The surface our binder covers runs along a helix near the target's N-terminus and across neighboring loops and strand residues to a second helix. It belongs to the alpha subunit of a pyruvate/2-oxoacid:ferredoxin oxidoreductase from the Terrabacteria group.

Here is the target: MSYDPANHDFMVRTRQAKIDGIEVPDLDVDDPHGDAHVLVLGWGSTYGPVTAAVRRLRAGGSSVAQAHLRHLNPFPKNLGEVLKRYDKVIVPEMNLGQLALLLRARYLIDAHSYTQVNGMPFKAEQLATTIREVLDAQ

And here is our starting minibinder, 67 residues long: ESAEELKRKIRKLKKRLSSEPDYQELYAVMLEEAGDDEDLLRFVYNDLKKFVKIMEKAEEEAEEHHQ

The two are predicted to dock like this:
């Protein structure tokens, strides 16, 4: 096993090209009137609770956008552009809010964690209450 | 699969990204924020498994290029 700087550089560039070539669909955004100020960004199994919370808020007359991450690596190429459209982005997470922090740092957007602790299932009612508080503070 | 089994699998696969610290960090974040939710953990595991497969195939192809 020998080290070769030119071989190492080739290996790094080849891997990066393969990663850059992975096709991930653009993120779909559900913003029916195009006027929402808050986006709720779900991922994995949070789809159900988020959808239910958004439906509840819309039935009450609030305008809120929804999107759902189906791929983590790479993120959809339009993720940054989508997130930057909104004044605030709410991200459901289980523990420390590190995904919201990563998104804030990477895209320079106002991401807020909705953190569910102790492994309890996300509840649509609690999520809707938190989203409404954010909406009311606009 | 139990949450503990999924976490163990994720940690094992993450180690195979030793040359990719930014991607290791992403999956460490996602592992933490999945908590004990088996469906979230399965989502993270499946995404990671796919990524590792792509990375290792790229390494094989680069090695074949140099033979």
């Amino acid at each position: 096993m020998s080290y070769d700087p030119a071989n190492h550089d080739f290996m790094v560039r080849t891997r990066q090209a393969k990663i850059d070539g992975i096709e991930v669909p653009d993120l779909d955004v559900d913003d029916p009137h195009g006027d929402a100020h808050v986006l709720v960004l779900g991922w994995g199994s949070t789809y159900g609770p988020v959808t239910a919370a958004v439906r509840r808020l819309r039935a009450g007359g609030s305008s809120v956008a929804q999107a759902h991450l189906r791929h983590l690596n790479p993120f959809p190429k339009n993720l940054g552009e989508v997130l930057k459209r909104y004044d605030k982005v709410i991200v459901p997470e289980m523990n420390l809010g590190q995904l919201a922090l990563l998104l804030r740092a990477r895209y320079l957007i106002d991401a807020h964690s909705y953190t569910q602790v102790n492994g309890m299932p996300f509840k649509a009612e609690q999520l809707a209450t938190t989203i409404r508080e954010v909406l009311d503070a606009q | 699969e139990s949450a503990e089994e999924l976490k163990r699998k994720i940690r094992k696969l993450k180690k195979r990204l030793s040359s990719e610290p930014d991607y290791q960090e992403l999956y460490a974040v996602m592992l933490e924020e999945a908590g004990d939710d088996e469906d979230l953990l399965r989502f993270v595991y499946n995404d990671l498994k796919k990524f590792v497969k792509i990375m290792e195939k790229a390494e094989e192809e680069a090695e074949e290029h140099h033979q």

Every structure and binding effect we discuss comes from computation, not experiment. Each step makes swaps in the binder and compares the variant with the reference, the best design so far.

## Step 1: S19D, L40Q

Ser19, in a binder loop, grazes target Arg15. Leu40, on the binder's third helix, rests against target Trp43, Gly44, Ser45 and Met94.

Next to the reference, this variant is predicted to bind far worse. No reliable pose emerges, so contacts cannot tell us why.

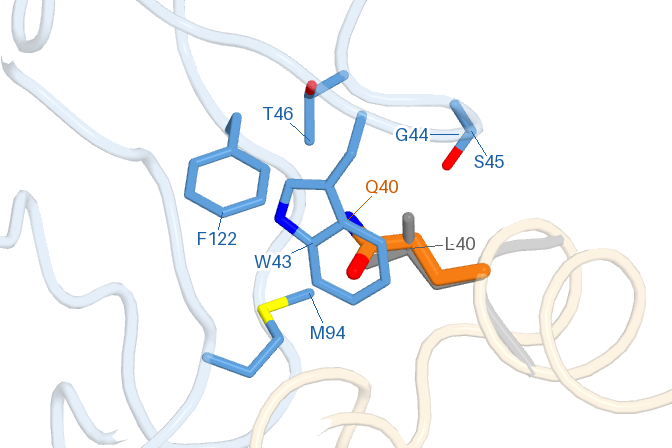
L40Q overlaid on the earlier pose near target Trp43, Ser45 and Met94, with the old side chain gray, the new one orange and target residues blue. Throughout, dashed lines are the polar contacts of just the one model drawn; the description keeps to bonds found in a majority of the models.

## Step 2: S19D, L40Q, K57E, E59D

The same pair returns with two more third-helix swaps. Lys57 has no steady partner, while Glu59 forms a salt bridge with target Arg15.

Predicted engagement of the target intensifies, and all four swaps enter the reference. Asp19 and Asp59 both pair with target Arg15, and Gln40 hydrogen-bonds to target Ser45 and the Trp43 backbone. These polar matches plausibly help, but they don't explain why the first pair fared so differently alone.

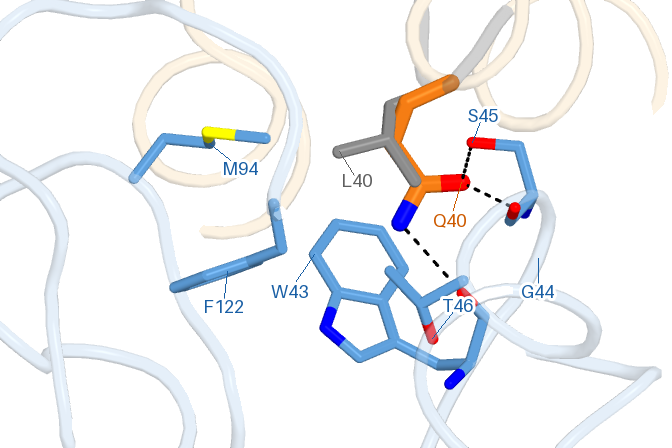
L40Q beside target Trp43, Gly44, Ser45 and Met94.

## Step 3: R11K, K14M, D47N, A62E

The binder's first-helix Arg11 and Lys14 make no lasting contact. On helix three, Asp47 hydrogen-bonds to the backbone of target Leu72, and Ala62 touches target Phe10, Met11 and Thr14.

Grafting these swaps onto the reference loosens its predicted grip. Asn47 loses that bond, and Glu62 retains only target Thr14. A charged side chain may suit this largely greasy patch poorly, though no swap is isolated.

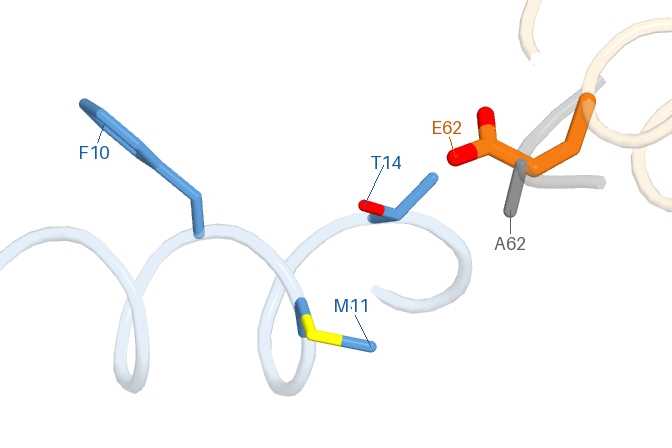
A62E with target Phe10, Met11 and Thr14.

## Step 4: E32M, F51L

Glu32, on the binder's second helix, hydrogen-bonds to target Asn95. Phe51, on the third, leans on target Ile19 and Asn73.

The computed effect on binding is detrimental. Met32 lies against target Asn95 and Gln98 but hydrogen-bonds only through its backbone, and Leu51 loses target Asn73. Either change could be the cost.

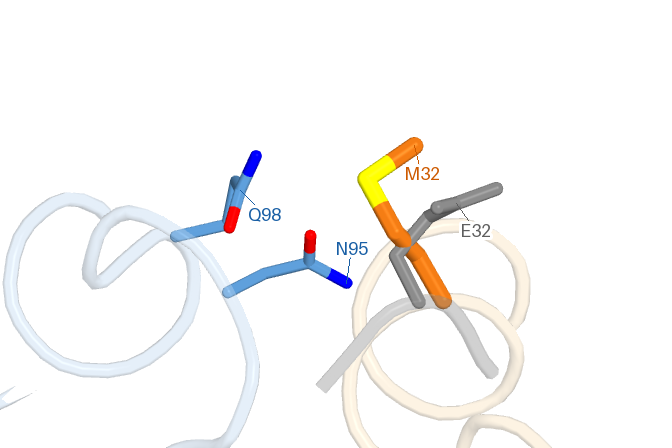
E32M with target Asn95 and Gln98.

## Step 5: L26A, Y27T, F51N, A58Q

The binder's Leu26, Tyr27 and Phe51 all meet target Asn73. Its Ala58, on helix three, nestles against target Thr14, Arg15 and Lys18.

This variant is expected to bind far worse than the reference, and its placement is uncertain. Shrinking three large side chains probably removes packing, while glutamine may crowd the alanine's niche.

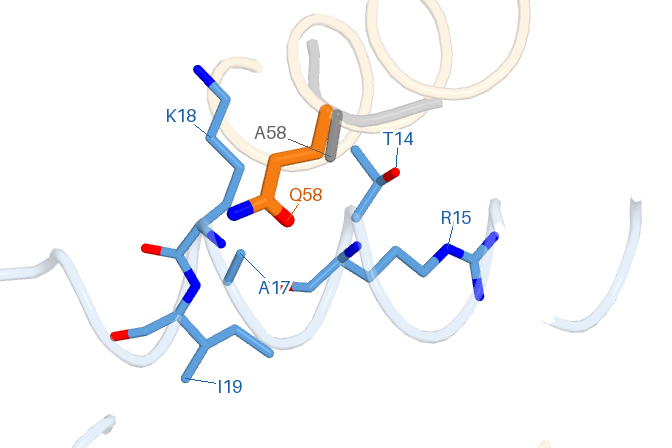
A58Q overlaid on the earlier pose near target Thr14, Arg15 and Lys18.

## Step 6: A58M, E61K

Binder Ala58 changes again, along with nearby Glu61, which forms a salt bridge with target Lys18.

Modelled engagement wanes sharply, leaving no trustworthy pose. Methionine may be too bulky here, and Lys61 would replace an attraction with a repulsion.

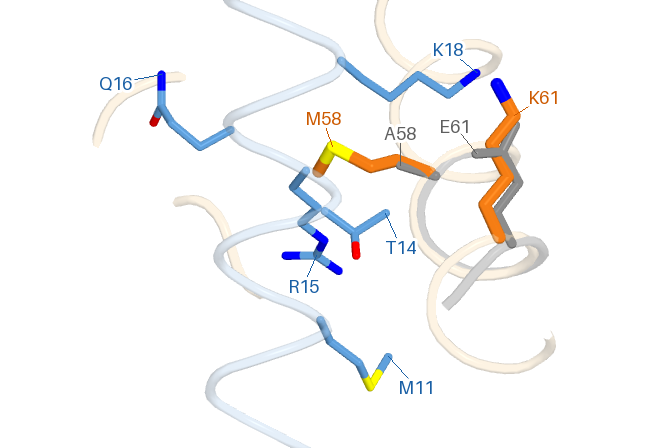
A58M and E61K overlaid on the earlier pose near target Thr14, Arg15 and Lys18.

## Step 7: R16K, D47N

Binder Arg16, on helix one, has no stable target contact. Asp47 still bonds to the backbone of target Leu72.

Adding this pair improves the predicted grip, so both join the reference. Asn47 stays against target Leu72 and gains a backbone hydrogen bond with Asn73. Binder Leu26 and Tyr27 now reach that leucine too. A neutral amide may sit more comfortably there, but D47N also appeared in step 3, and we cannot separate it from R16K.

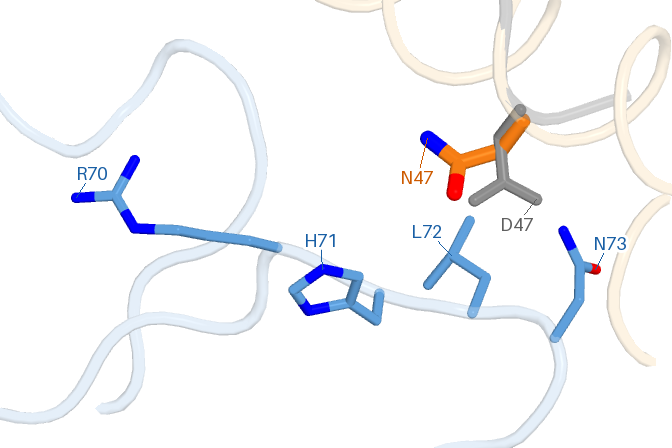
D47N with target Arg70, Leu72 and Asn73.

## Step 8: D36F, F43G

Asp36, in a binder loop, only skims target Gly119. Phe43, on helix three, lies against target Trp43, Gly44, Arg70 and Leu72.

The predicted effect is severely detrimental, with no dependable pose. Glycine likely leaves a cavity and destabilizes the helix, though D36F may contribute.

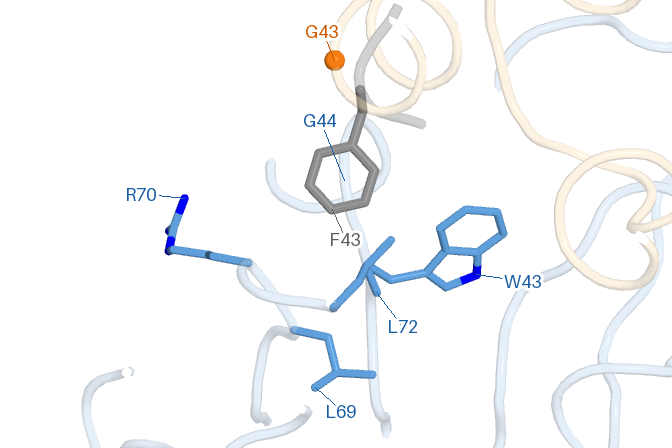
F43G overlaid on the earlier pose near target Trp43, Arg70 and Leu72.

## Step 9: M30K, E32K

On the binder's second helix, Met30 sits among target Trp43, Leu72 and Leu99, while Glu32 bonds to target Asn95.

Beside the reference, the double-lysine variant binds far worse in the prediction and cannot be placed with confidence. Burying a charge in methionine's hydrophobic pocket is a likely problem.

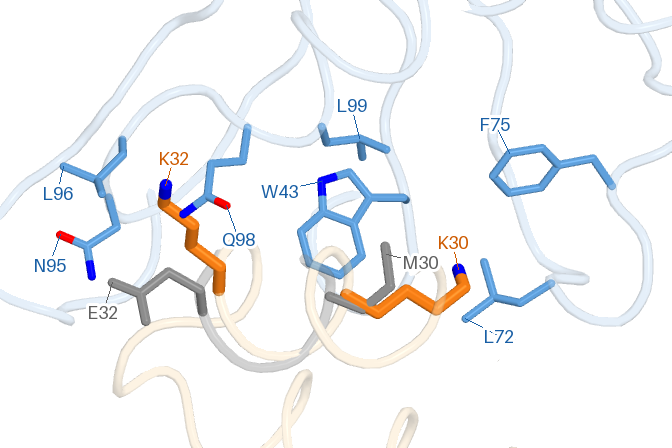
M30K and E32K overlaid on the earlier pose near target Trp43, Leu72, Asn95 and Leu99.

## Step 10: Q40S, F43E

Binder Gln40 bonds to the backbones of target Trp43 and Ser45, and binder Phe43 occupies the adjoining patch.

Computed engagement falls steeply. Ser40 keeps only the bond to target Ser45, and Glu43 finds no steady partner. Serine seems too short, and glutamate a poor substitute for a nonpolar ring.

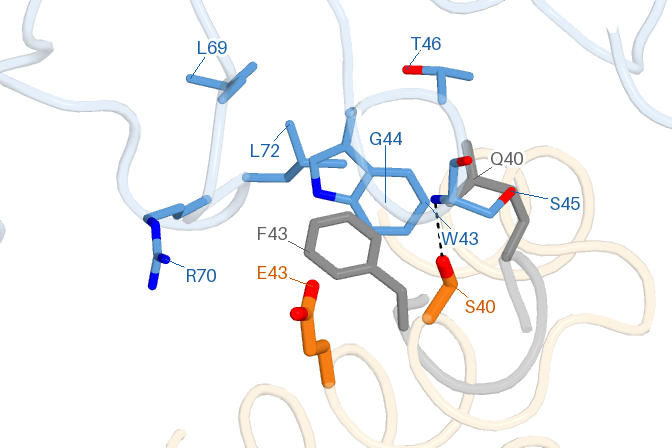
Q40S and F43E with target Trp43, Ser45, Arg70 and Leu72.

## Step 11: F43T, F51H

Two binder rings change: Phe43, beside target Trp43 and Leu72, and Phe51, against target Ile19, Ile22 and Asn73.

These swaps greatly loosen the modelled grip, and the pose is unreliable. Both replacements are more polar, which probably suits these hydrophobic neighbors badly.

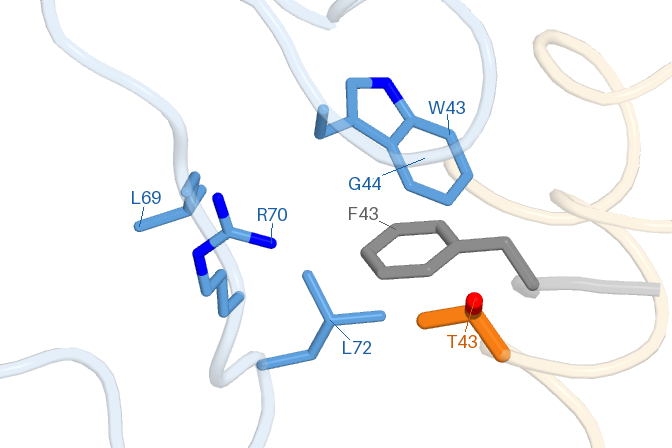
F43T with target Trp43, Gly44, Arg70 and Leu72.

## Step 12: Y23L, M30F

Tyr23, early in the binder's second helix, touches target Asn73. Met30 fills its pocket between target Trp43, Leu72 and Leu99.

The expected effect on binding is unfavorable. Leu23 hardly reaches target Asn73, and Phe30 trades target Trp43 for Phe75. Binder Tyr27 loses its hold on target Leu72 and Asn73. A rigid ring may fit less well than flexible methionine.

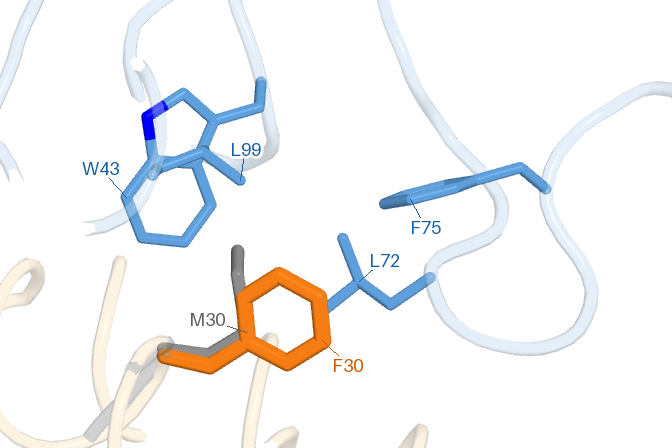
M30F with target Trp43, Leu72, Phe75 and Leu99.

## Step 13: Y27W, M30N

Binder Tyr27 rests on target Leu72 and hydrogen-bonds to Asn73. Met30, one turn along, is in its hydrophobic pocket.

Against the reference, predicted binding is far worse. Trp27 keeps the packing but loses the hydrogen bond, and Asn30 reaches only target Leu72. Short, polar asparagine probably underfills the pocket.

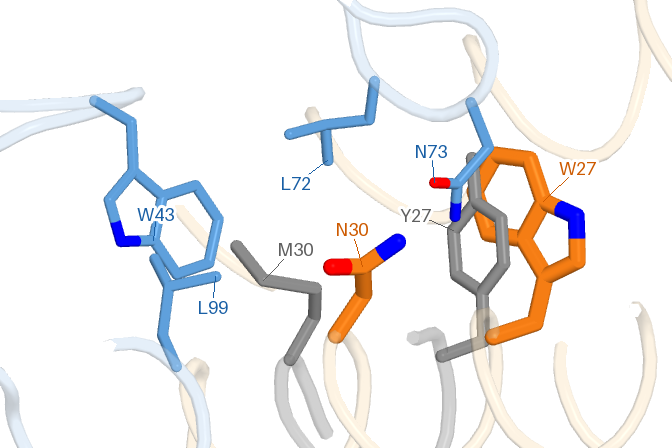
M30N and Y27W with target Trp43, Leu72, Asn73 and Leu99.

## Step 14: E33N, D59F

Glu33, on the binder's second helix, hydrogen-bonds to the target backbone from Asn95 through Gln98, despite the like charge of target Glu93 nearby. Binder Asp59 pairs with target Arg15.

Predicted engagement drops drastically, and no convincing pose remains. Asparagine presumably cannot reproduce the carboxylate's network, and phenylalanine cannot form a salt bridge.

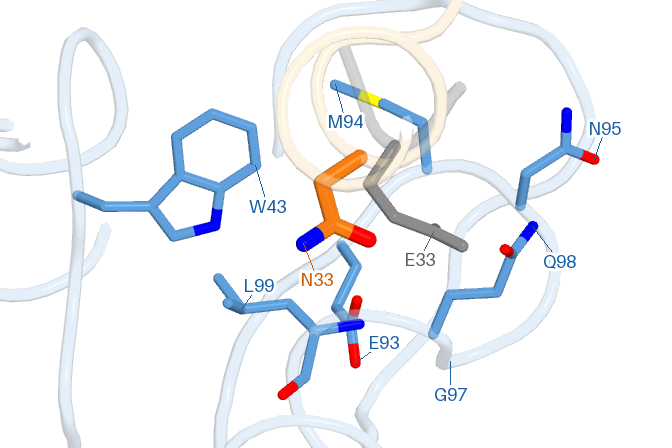
E33N overlaid on the earlier pose near target Glu93, Asn95, Gly97 and Gln98.

## Step 15: Y23K, A34I

On helix two, binder Tyr23 contacts target Asn73, and Ala34 just brushes target Trp43 and Met94.

Grafting in this pair loosens the computed grip considerably. Lys23 still touches target Asn73 and Ile34 meets target Trp43, but binder Glu33 loses that tryptophan, and binder Asp37 its bond to target Ser45. Isoleucine's bulk may be displacing its neighbors.

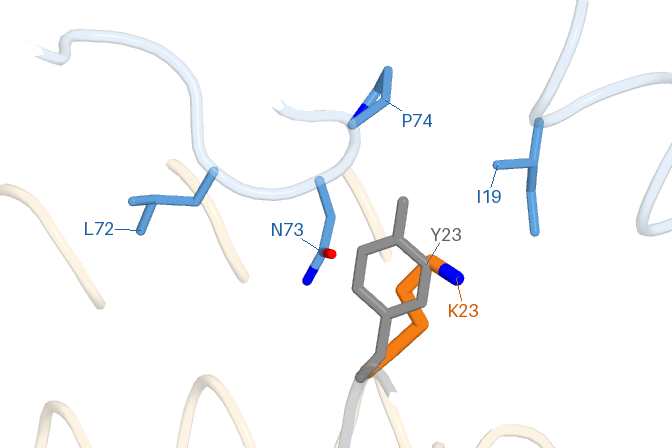
Y23K with target Ile19, Leu72 and Asn73.

## Step 16: E20M, F51L

Glu20, in a binder loop, now rests on target Ile19. Binder Phe51 touches target Ile19, Ile22 and Asn73.

The predicted effect is favorable, and both swaps enter the reference. Met20 lies along target Arg15 and Gln16, while Leu51 keeps target Ile19 and Asn73. Elsewhere, binder Glu25 gains a salt bridge with target Arg106. Methionine may pack well against those long side chains, but F51L's showing in step 4 reminds us that context matters.

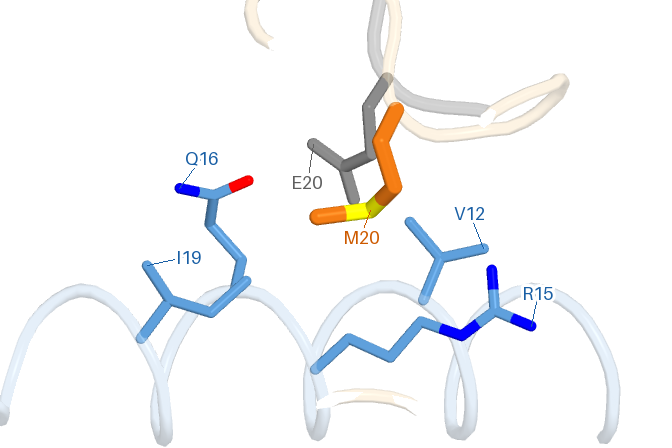
E20M with target Arg15, Gln16 and Ile19.

## Step 17: M20G, A58D, E61R, H65F

Binder Met20 covers target Arg15 and Gln16. Along helix three, Ala58 sits by target Thr14, Arg15 and Lys18, Glu61 pairs with that lysine, and His65 touches target Phe10.

This variant is modelled to bind far worse than the reference. Gly20 scarcely meets the target, Asp58 keeps only target Lys18, and Arg61 and Phe65 have no steady partners. Lost packing and charge pairing probably add up.

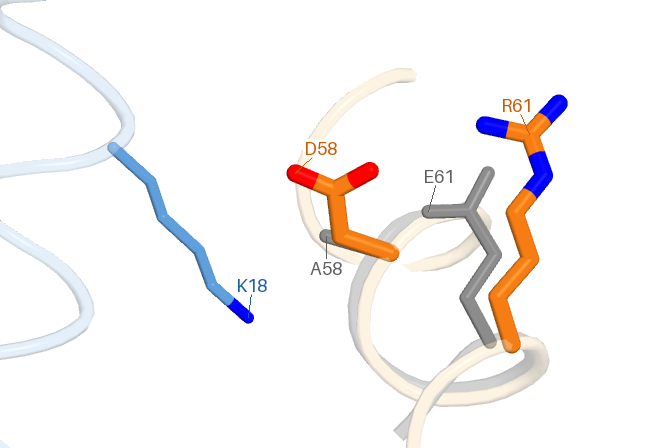
A58D and E61R near target Lys18, with the old binder overlaid on the new pose.

## Step 18: D22S, E63L

Binder Asp22, on helix two, makes a backbone hydrogen bond with target Arg106. Glu63, on helix three, has no regular partner.

Predicted engagement persists essentially unchanged, and the reference stays. Ser22 preserves the bond, which apparently needs no aspartate, and Leu63 merely grazes target Met1. Binder Asp19 loses its bridge to target Arg15 without a clear net cost.

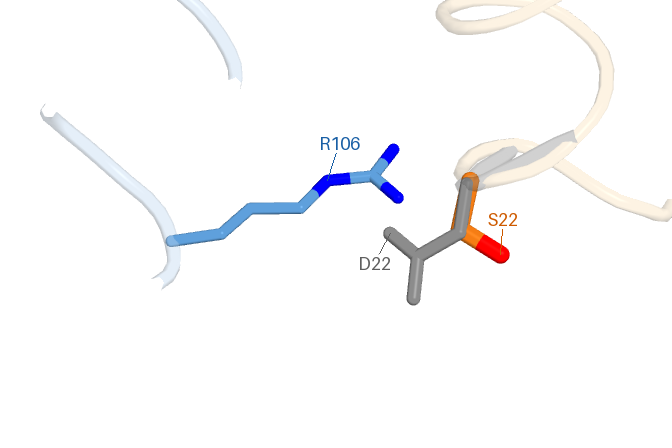
D22S with target Arg106.

## What this target wants

The best design is the one from step 16, carrying R16K, S19D, E20M, L40Q, D47N, F51L, K57E and E59D. It is predicted to bind far better than the start, with a confidently modelled interface.

Its sequence is: ESAEELKRKIRKLKKKLSDMPDYQELYAVMLEEAGDDEDQLRFVYNNLKKLVKIMEEADEEAEEHHQ

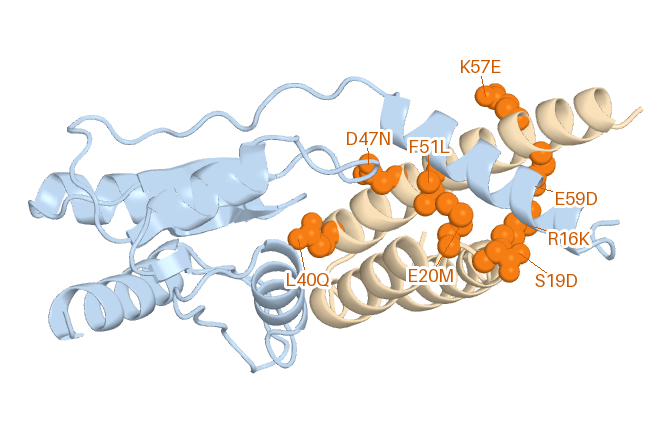
The final complex, with the target pale blue, the binder pale orange and side chains that differ from the start as orange spheres.

Because swaps came in groups, each preference is an inference. The predictions favor a hydrophobic center, with binder Met30 and Phe43 against target Trp43 and Leu72. Around it, they favor tyrosines at binder positions 23 and 27, a neutral amide at 47, and nonpolar side chains at 20 and 51.

They also favor specific polar partners: binder Glu33 for the target backbone around Asn95 to Gln98, binder Gln40 for target Ser45, and acids at binder positions 19, 59 and 61 facing target Arg15 and Lys18.

The changes to avoid, by these predictions, are polar or charged replacements at binder positions 30 and 43, positive charge at 61, and anything larger than alanine at 34, 58 or 62, where the binder appears to lie close against the target.